# Shaping a nanobody against a Streptomyces stress response protein

The target is an Asp23/Gls24 family envelope stress response protein from Streptomyces, possibly a single domain of it. The binder is a 121-residue nanobody. Every structure and every verdict on binding here comes from computation rather than experiment.

Target sequence: MRGLVGELADVAAGVPGVARLTAVLGSRPVRVEDHDDPPGRHIEVHLAVGPGHHPLQVARAVREAVAEAATTDTPRPVTVAVLITETAARRRTSPVTVMSAPQ

Starting design: QVQLVESGGRLVQTGGSLRLSCAASGDTFSIKSVGWFRQAPGKEREFVAAISWDGSFSYYADSVAGRFTISRDNAKNTVALQMNSLKPEDTAIYYCAASPRPGSFKYNVYWGQGTQVTVSS

Folding the sequences together gives this model.
Amino acid sequence: MRGLVGELADVAAGVPGVARLTAVLGSRPVRVEDHDDPPGRHIEVHLAVGPGHHPLQVARAVREAVAEAATTDTPRPVTVAVLITETAARRRTSPVTVMSAPQ
Amino acid sequence: QVQLVESGGRLVQTGGSLRLSCAASGDTFSIKSVGWFRQAPGKEREFVAAISWDGSFSYYADSVAGRFTISRDNAKNTVALQMNSLKPEDTAIYYCAASPRPGSFKYNVYWGQGTQVTVSS
Repeated sequence: MRGLVGELADVAAGVPGVARLTAVLGSRPVRVEDHDDPPGRHIEVHLAVGPGHHPLQVARAVREAVAEAATTDTPRPVTVAVLITETAARRRTSPVTVMSAPQ
Repeated sequence: QVQLVESGGRLVQTGGSLRLSCAASGDTFSIKSVGWFRQAPGKEREFVAAISWDGSFSYYADSVAGRFTISRDNAKNTVALQMNSLKPEDTAIYYCAASPRPGSFKYNVYWGQGTQVTVSS
């Protein structure tokens, strides 16, 4: 049985246009940080977008899928940051962050 | 269980238009998104377009953006793919897929049997 991080990784990887999840500086490609004062769950997802896909559309789809999956077992408001580390159109990596409102 | 039935595939000429439909039945309350995928002979299945079940967002592969429109028909529990400006490279079997996740098509995905689209030059 996979834990929450593993489940969120599977969800993110299943979004069309995600070529792979990426690790940055030894960090895992999916991180979950829960806190209680104030309550919140923050998720970071690092990924590469494949050729033939619009990075911002992919990032929005990942945010929606991961946020939905991450809210099923917590009353905490959820935020998701999607960092795109590589696209077919870029010569160097630049983060693209998509934040969601708490749900 | 969810059943998906695609319809509308046929032979059309380059530059033509075609509308595909995907009808969902059974336990449809679990569906959070629907996507269209396609597979040409000798190639891997590729993403075409997806829409959230509530219609709040949709997205497209670059190869079809501006030519194809995915939409949901509330009255018929169906999802449609309007395909305009068709090209020979759009020739493929088109599959409808239903997912319990908005935008993610990896686990617990239901697939239709496919409908053939052939675009002649």

Numbering runs sequentially along each chain, without an antibody scheme. Replacements are always in the binder, and target residues are marked as such.

The starting design lies across two helices and their neighbouring loops. Its CDR3 loop reaches both the target's Glu7 to Gly14 stretch and the helix bearing target Glu64 and Glu68. CDR2 rests along that second helix, and Lys32 in CDR1 pairs with target Glu68. In the framework, Phe37 and Phe47 meet target Pro16, while Asp62 hydrogen-bonds to the backbone of the target's Gly52 to His54 loop.

## Step 1

Problem: Phe29 in CDR1 has no lasting target contact, and Tyr107 in CDR3 rests against target Asp10. Does replacing Phe29 with Ser and Tyr107 with Glu compromise binding?

Solution: No, predicted binding strengthens, and both replacements are kept. Ser29 stays clear of the target. Glu107 forms a salt bridge with target Arg2, and binder Lys106 settles against target Asp10. The new charge pair plausibly outweighs repulsion between Glu107 and target Asp10, though neither replacement is tested alone.

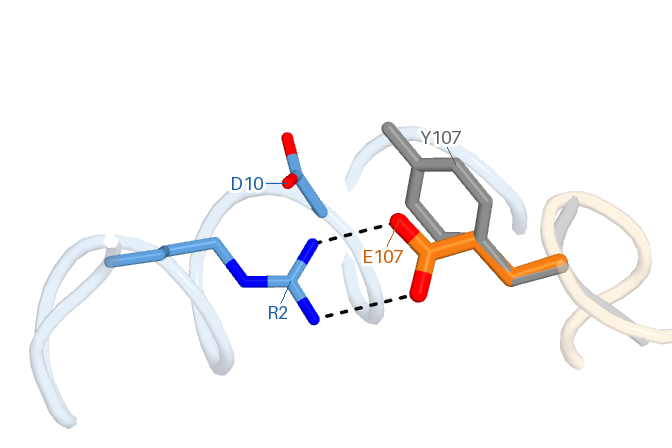
Tyr107 to Glu beside target Arg2 and Asp10, with the old side chain gray, the new one orange and target residues blue. Each close-up shows one of several predicted models, with close polar atoms joined by dashes; the discussion ignores those that don't recur across predictions.

## Step 2

Problem: In CDR3, Pro100 grazes target Glu68, while Ser104 touches target Val11 and hydrogen-bonds to its backbone. Would the binder bind better or worse after Pro100 to Leu and Ser104 to Met?

Solution: Worse, by prediction, so both are dropped. Leu100 finds no steady partner. Met104 touches target Val11 and Gly14 but lacks the hydrogen bond, and the salt bridges of binder Lys106 and Glu107 disappear. Either replacement could have displaced the loop.

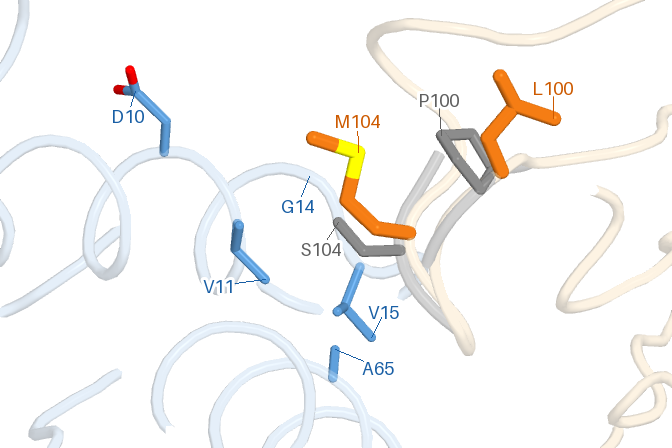
Ser104 to Met and Pro100 to Leu, with target Asp10, Val11, Gly14, Val15 and Ala65.

## Step 3

Problem: Ser52 in CDR2 makes no stable target contact. What consequence does Ser52 to Arg have for binding?

Solution: Predicted binding becomes weaker, and Ser52 stays. Arg52 does form a salt bridge with target Glu64, but binder Lys106 loses its packing against target Asp10. Perhaps fitting the long side chain costs more than the charge pair returns.

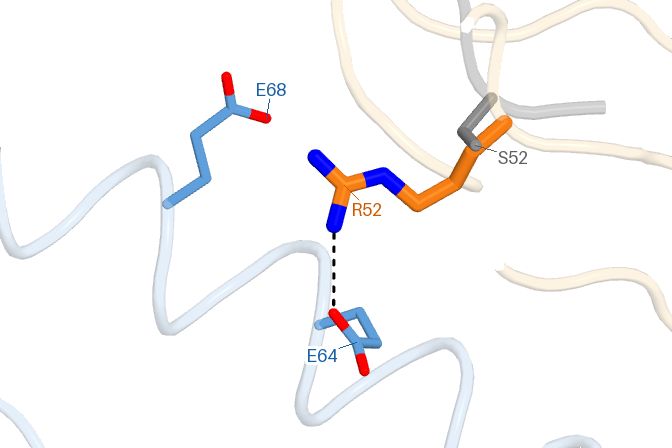
Ser52 to Arg, with target Glu64 and Glu68.

## Step 4

Problem: Pro102 in CDR3 lies against target Ala65 and Glu68, with a backbone hydrogen bond to the alanine. Does Pro102 to Leu compromise binding?

Solution: It is predicted to strengthen it, and Leu102 joins the best design so far. The contacts with target Ala65 go, and leucine lies against target Glu64 and Glu68. Glutamates have nonpolar stems, which leucine probably covers better than proline.

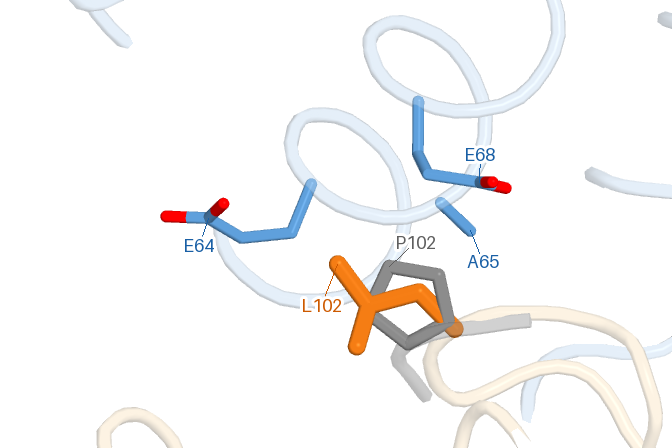
Pro102 to Leu, with target Glu64, Ala65 and Glu68.

## Step 5

Problem: Phe57 in CDR2 covers target Arg60, Ala61 and Glu64. Would binding be better or worse after Phe57 to Leu?

Solution: Neither; it is expected to be similar, so Phe57 stays. Leu57 still reaches target Arg60 and Glu64. Binder Phe37 slips off target Pro16, and binder Asp62 loses its packing with target His54, at little apparent cost. The ring at 57 seems dispensable.

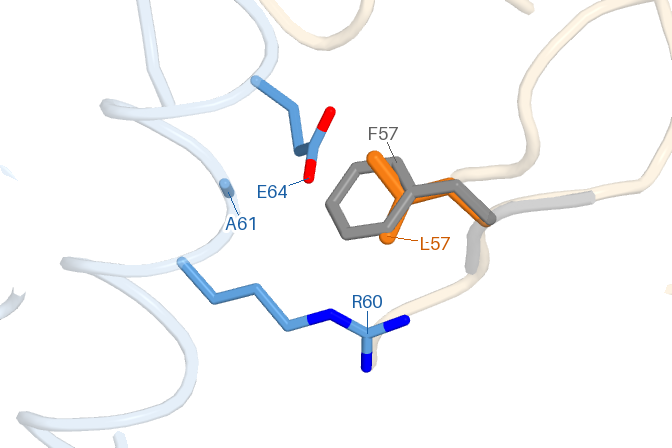
Phe57 to Leu, with target Arg60, Ala61 and Glu64.

## Step 6

Problem: Tyr59 in CDR2 touches target Pro16, Gln57 and Ala61, and Ser104 in CDR3 hydrogen-bonds to target Val11. What consequence do Tyr59 to Phe and Ser104 to Phe have?

Solution: Predicted binding becomes much weaker, and both are discarded. Phe59 keeps the old contacts and adds target Val15. Phe104 meets target Val11 and Gly14 without the hydrogen bond, while binder Lys106 leaves target Asp10 and binder Phe37 leaves target Pro16. The echo of step 2 casts suspicion on bulk at 104, without isolating it.

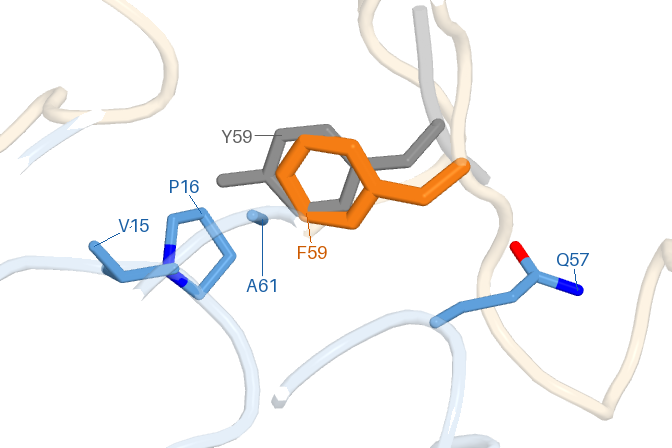
Tyr59 to Phe, with target Val15, Pro16, Gln57 and Ala61.

## Step 7

Problem: Lys32 in CDR1 forms a salt bridge with target Glu68, and Ser58 in CDR2 brushes target Gln57. Do Lys32 to Arg and Ser58 to Trp compromise binding?

Solution: No, modelled binding is about the same, and neither is adopted. Arg32 preserves the salt bridge, and Trp58 only skims target Arg60. Keeping the charge while adding largely unused bulk seems to change little.

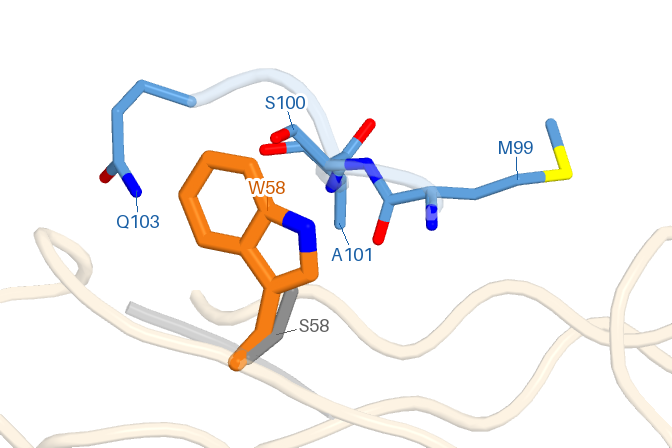
Ser58 to Trp, with the old binder laid onto the new pose and target Met99, Ser100, Ala101 and Gln103 drawn.

## Step 8

Problem: In CDR3, Gly103 lightly touches target Gly14, Val15 and Pro16. Phe105 rests on that proline and shares a backbone hydrogen bond with target Gly14. Would binding be better or worse after Gly103 to Thr and Phe105 to Trp?

Solution: Far worse, by prediction, and both are dropped. No reliable binding arrangement emerges, so there are no contacts to explain the loss. Branched threonine or the larger tryptophan might crowd the loop.

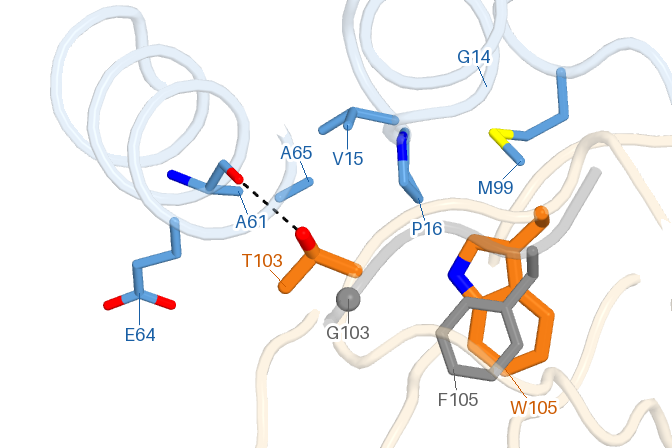
Gly103 to Thr and Phe105 to Trp, with target Gly14, Val15, Pro16, Ala61, Glu64, Ala65 and Met99.

## Step 9

Problem: Phe57 in CDR2 still covers target Arg60, Ala61 and Glu64. What consequence does Phe57 to Gly have?

Solution: Essentially none is predicted, and Phe57 remains. Gly57 makes no steady contact, and binder Phe37 and Asp62 lose the same packing as in step 5. Since removing the side chain is tolerated, its contacts probably contribute little overall.

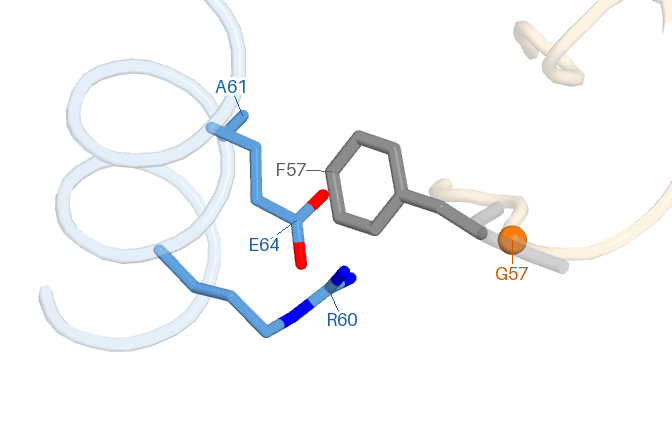
Phe57 to Gly, with target Arg60, Ala61 and Glu64.

## Step 10

Problem: Gly103 in CDR3 just reaches target Gly14 to Pro16. Does Gly103 to Ser compromise binding?

Solution: No, predicted binding is intact but no better, so Gly103 stays. Ser103 touches target Ala61. The loop apparently does not require glycine here, though serine may cover too little surface to help.

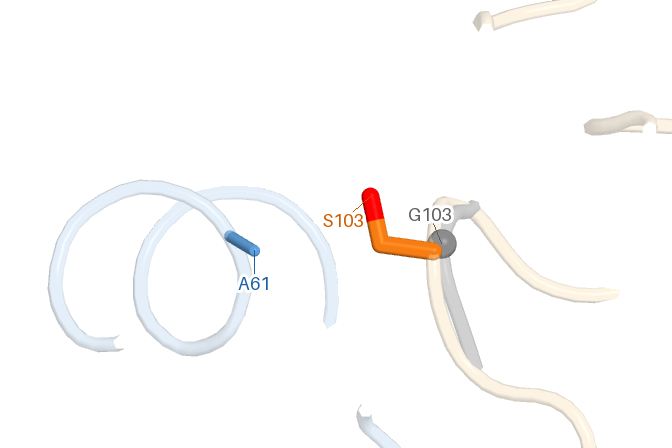
Gly103 to Ser, with target Ala61.

## Step 11

Problem: Phe57 in CDR2 lies on target Arg60, Ala61 and Glu64, and Gly103 in CDR3 skims target Gly14 to Pro16. Would binding be better or worse after Phe57 to Gln and Gly103 to Phe?

Solution: Better, by prediction, and both are carried forward. Binder Gln57 touches target Glu64, and Phe103 covers target Ala61 and Glu64. Binder Tyr59 gains a hydrogen bond to the backbone of target Pro16, while binder Asp62 loses its packing with target His54. Given the tolerance at 57, the new ring is the likelier cause, but the two replacements may cooperate, one making room for the other.

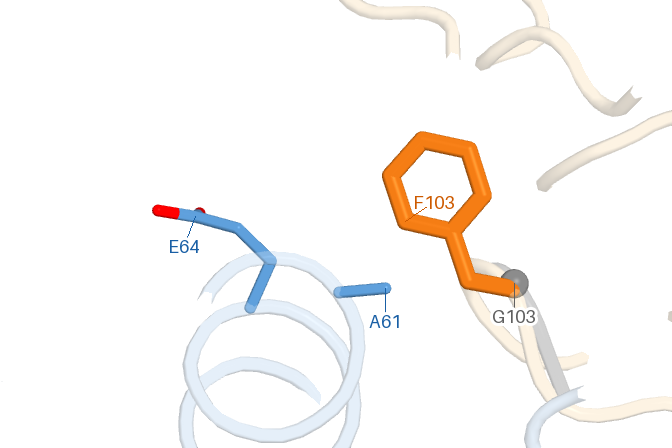
Gly103 to Phe, with target Ala61 and Glu64.

## Step 12

Problem: In CDR3, Phe103 covers target Ala61 and Glu64, while Phe105 meets target Pro16 and hydrogen-bonds to target Gly14. What consequence do Phe103 to Leu and Phe105 to Val have?

Solution: Predicted binding becomes much weaker, so both rings stay. Leu103 reaches only target Ala61, although Val105 retains the old contacts. Binder Arg101 gains packing with target Glu7, but binder Phe37 leaves target Pro16 and binder Glu107 loses its salt bridge. Shrinking two side chains together probably leaves the interface underfilled.

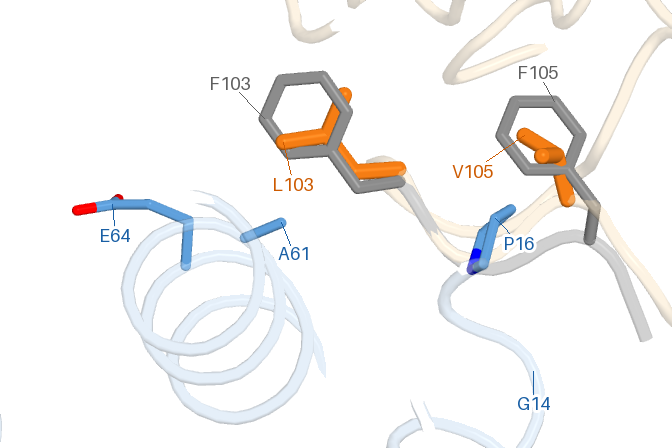
Phe103 to Leu and Phe105 to Val, with target Gly14, Pro16, Ala61 and Glu64.

## Step 13

Problem: Tyr59 in CDR2 hydrogen-bonds to the backbone of target Pro16 and touches target Gln57 and Ala61. Does Tyr59 to Thr compromise binding?

Solution: No, it is expected to stay about level, and Tyr59 is retained. Thr59 touches and hydrogen-bonds to target Gln57, while binder Phe103 loses target Glu64. One hydrogen bond may compensate for the other.

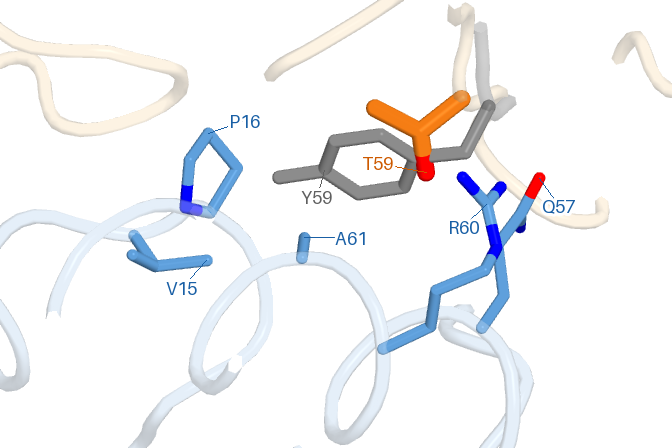
Tyr59 to Thr, with target Val15, Pro16, Gln57, Arg60 and Ala61.

## Step 14

Problem: In CDR3, Arg101 pairs with target Glu7 and touches target Val11, close to the like-charged target Arg2. Ser104 hydrogen-bonds to the valine's backbone. Would binding be better or worse after Arg101 to His and Ser104 to Asn?

Solution: Worse, the prediction says, and neither is kept. His101 merely grazes target Glu68. Asn104 preserves the hydrogen bond and touches target Gly14, yet the salt bridges of binder residues 101, 106 and 107 vanish. New hydrogen bonds from binder Gln57 and Leu102 to target Glu64 and Glu68 apparently cannot make up for them.

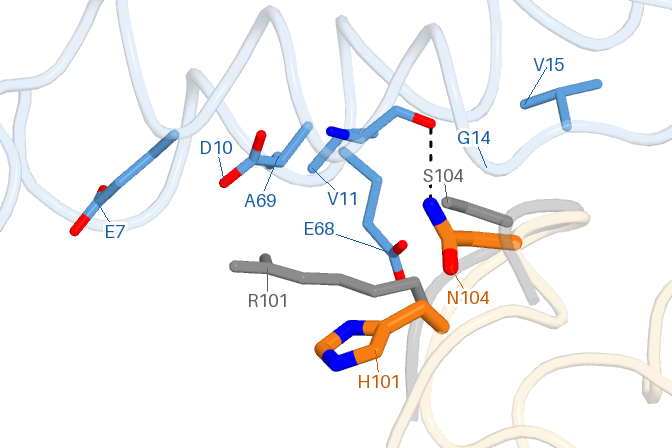
Ser104 to Asn and Arg101 to His, with target Glu7, Asp10, Val11, Gly14, Val15, Glu68 and Ala69.

## Step 15

Problem: In CDR3, Arg101 meets target Glu7 and Val11, and Phe103 covers target Ala61 and Glu64. What consequence do Arg101 to Asn and Phe103 to Pro have?

Solution: Modelled binding becomes far weaker, and both are dropped. Asn101 scarcely reaches target Val11, and Pro103 keeps only target Ala61. Binder Gln57 and Tyr59 pick up target Arg60, but Tyr59's hydrogen bond and binder Phe37's contact with target Pro16 go. Lost charge, lost bulk and proline's rigidity could each contribute.

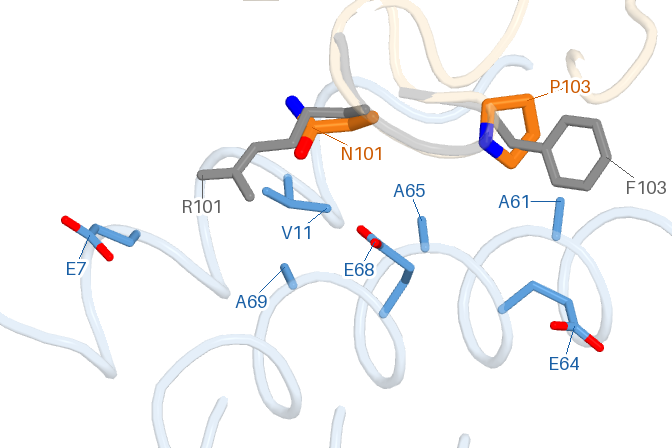
Phe103 to Pro and Arg101 to Asn, with target Glu7, Val11, Ala61, Glu64, Ala65, Glu68 and Ala69.

## Step 16

Problem: Leu102 in CDR3 lies against target Glu64 and Glu68. Does Leu102 to Gly compromise binding?

Solution: Yes, by prediction, so Leu102 stays. Gly102 makes a backbone hydrogen bond to target Glu68, and binder Lys32 and Gln57 gain contacts nearby. However, binder Arg101, Phe103 and Lys106 each lose some packing, suggesting that leucine also steadies the loop.

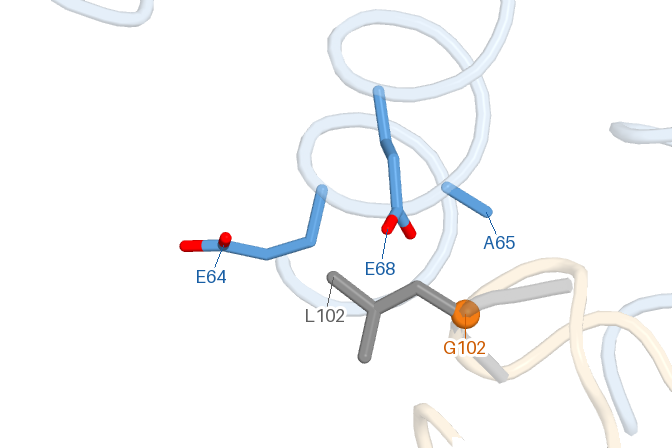
Leu102 to Gly, with target Glu64, Ala65 and Glu68.

## Step 17

Problem: Leu102 in CDR3 still spans target Glu64 and Glu68. Would binding be better or worse after Leu102 to Tyr?

Solution: Worse, as computed, and leucine is retained. Tyr102 touches both glutamates, binder Gln57 gains a hydrogen bond to target Glu64, and binder Arg101 gains a salt bridge with target Glu68. These contacts do not explain the decline; the large ring may simply fit less comfortably.

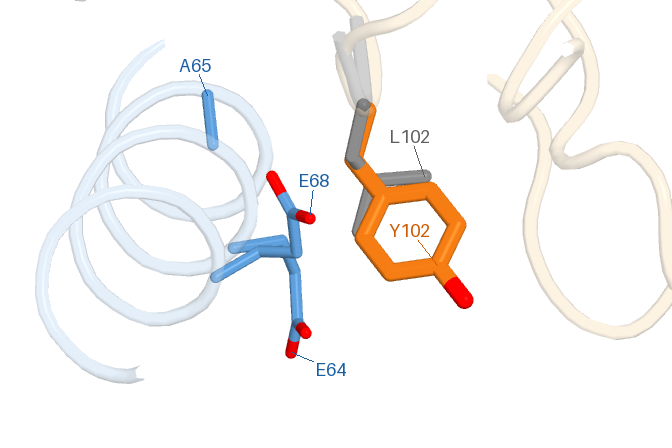
Leu102 to Tyr, with target Glu64, Ala65 and Glu68.

## The final design

The best design is the one from step 11, carrying Phe29 to Ser, Phe57 to Gln, Pro102 to Leu, Gly103 to Phe and Tyr107 to Glu. It is predicted to bind far better than the start, with a confidently modelled interface.

Final sequence: QVQLVESGGRLVQTGGSLRLSCAASGDTSSIKSVGWFRQAPGKEREFVAAISWDGSQSYYADSVAGRFTISRDNAKNTVALQMNSLKPEDTAIYYCAASPRLFSFKENVYWGQGTQVTVSS

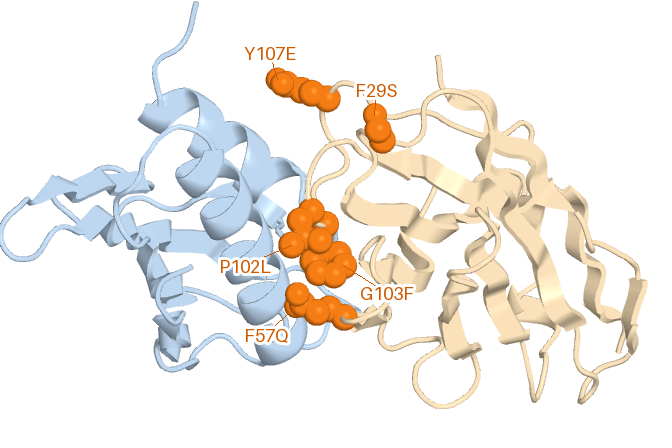
The whole final complex, with the target pale blue, the binder pale orange and side chains that differ from the start as orange spheres.

## What this target wants

The predictions favor a CDR3 with a nonpolar centre and charged flanks. Leu102 suits the stems of target Glu64 and Glu68 better than proline, glycine or tyrosine. On evidence from paired replacements, they also favor Phe103 over target Ala61 and Glu64, Phe105 against target Pro16, and a small Ser104 bonded to the backbone of target Val11.

Around this centre, the favored design pairs binder Arg101 with target Glu7, binder Lys106 with target Asp10, binder Glu107 with target Arg2, and binder Lys32 with target Glu68. Its framework contacts from Phe37, Phe47 and Asp62 remain in place, though those positions are never varied. Position 57 tolerates very different side chains, and 59 accepts threonine.

The predictions disfavor arginine at 52 and, in the combinations tried, enlarging Ser104, shortening Arg101, resizing Phe105 or giving up the ring at 103. An added contact alone is a poor guide: several designs gain one and still fall in predicted binding, often as neighbouring contacts loosen.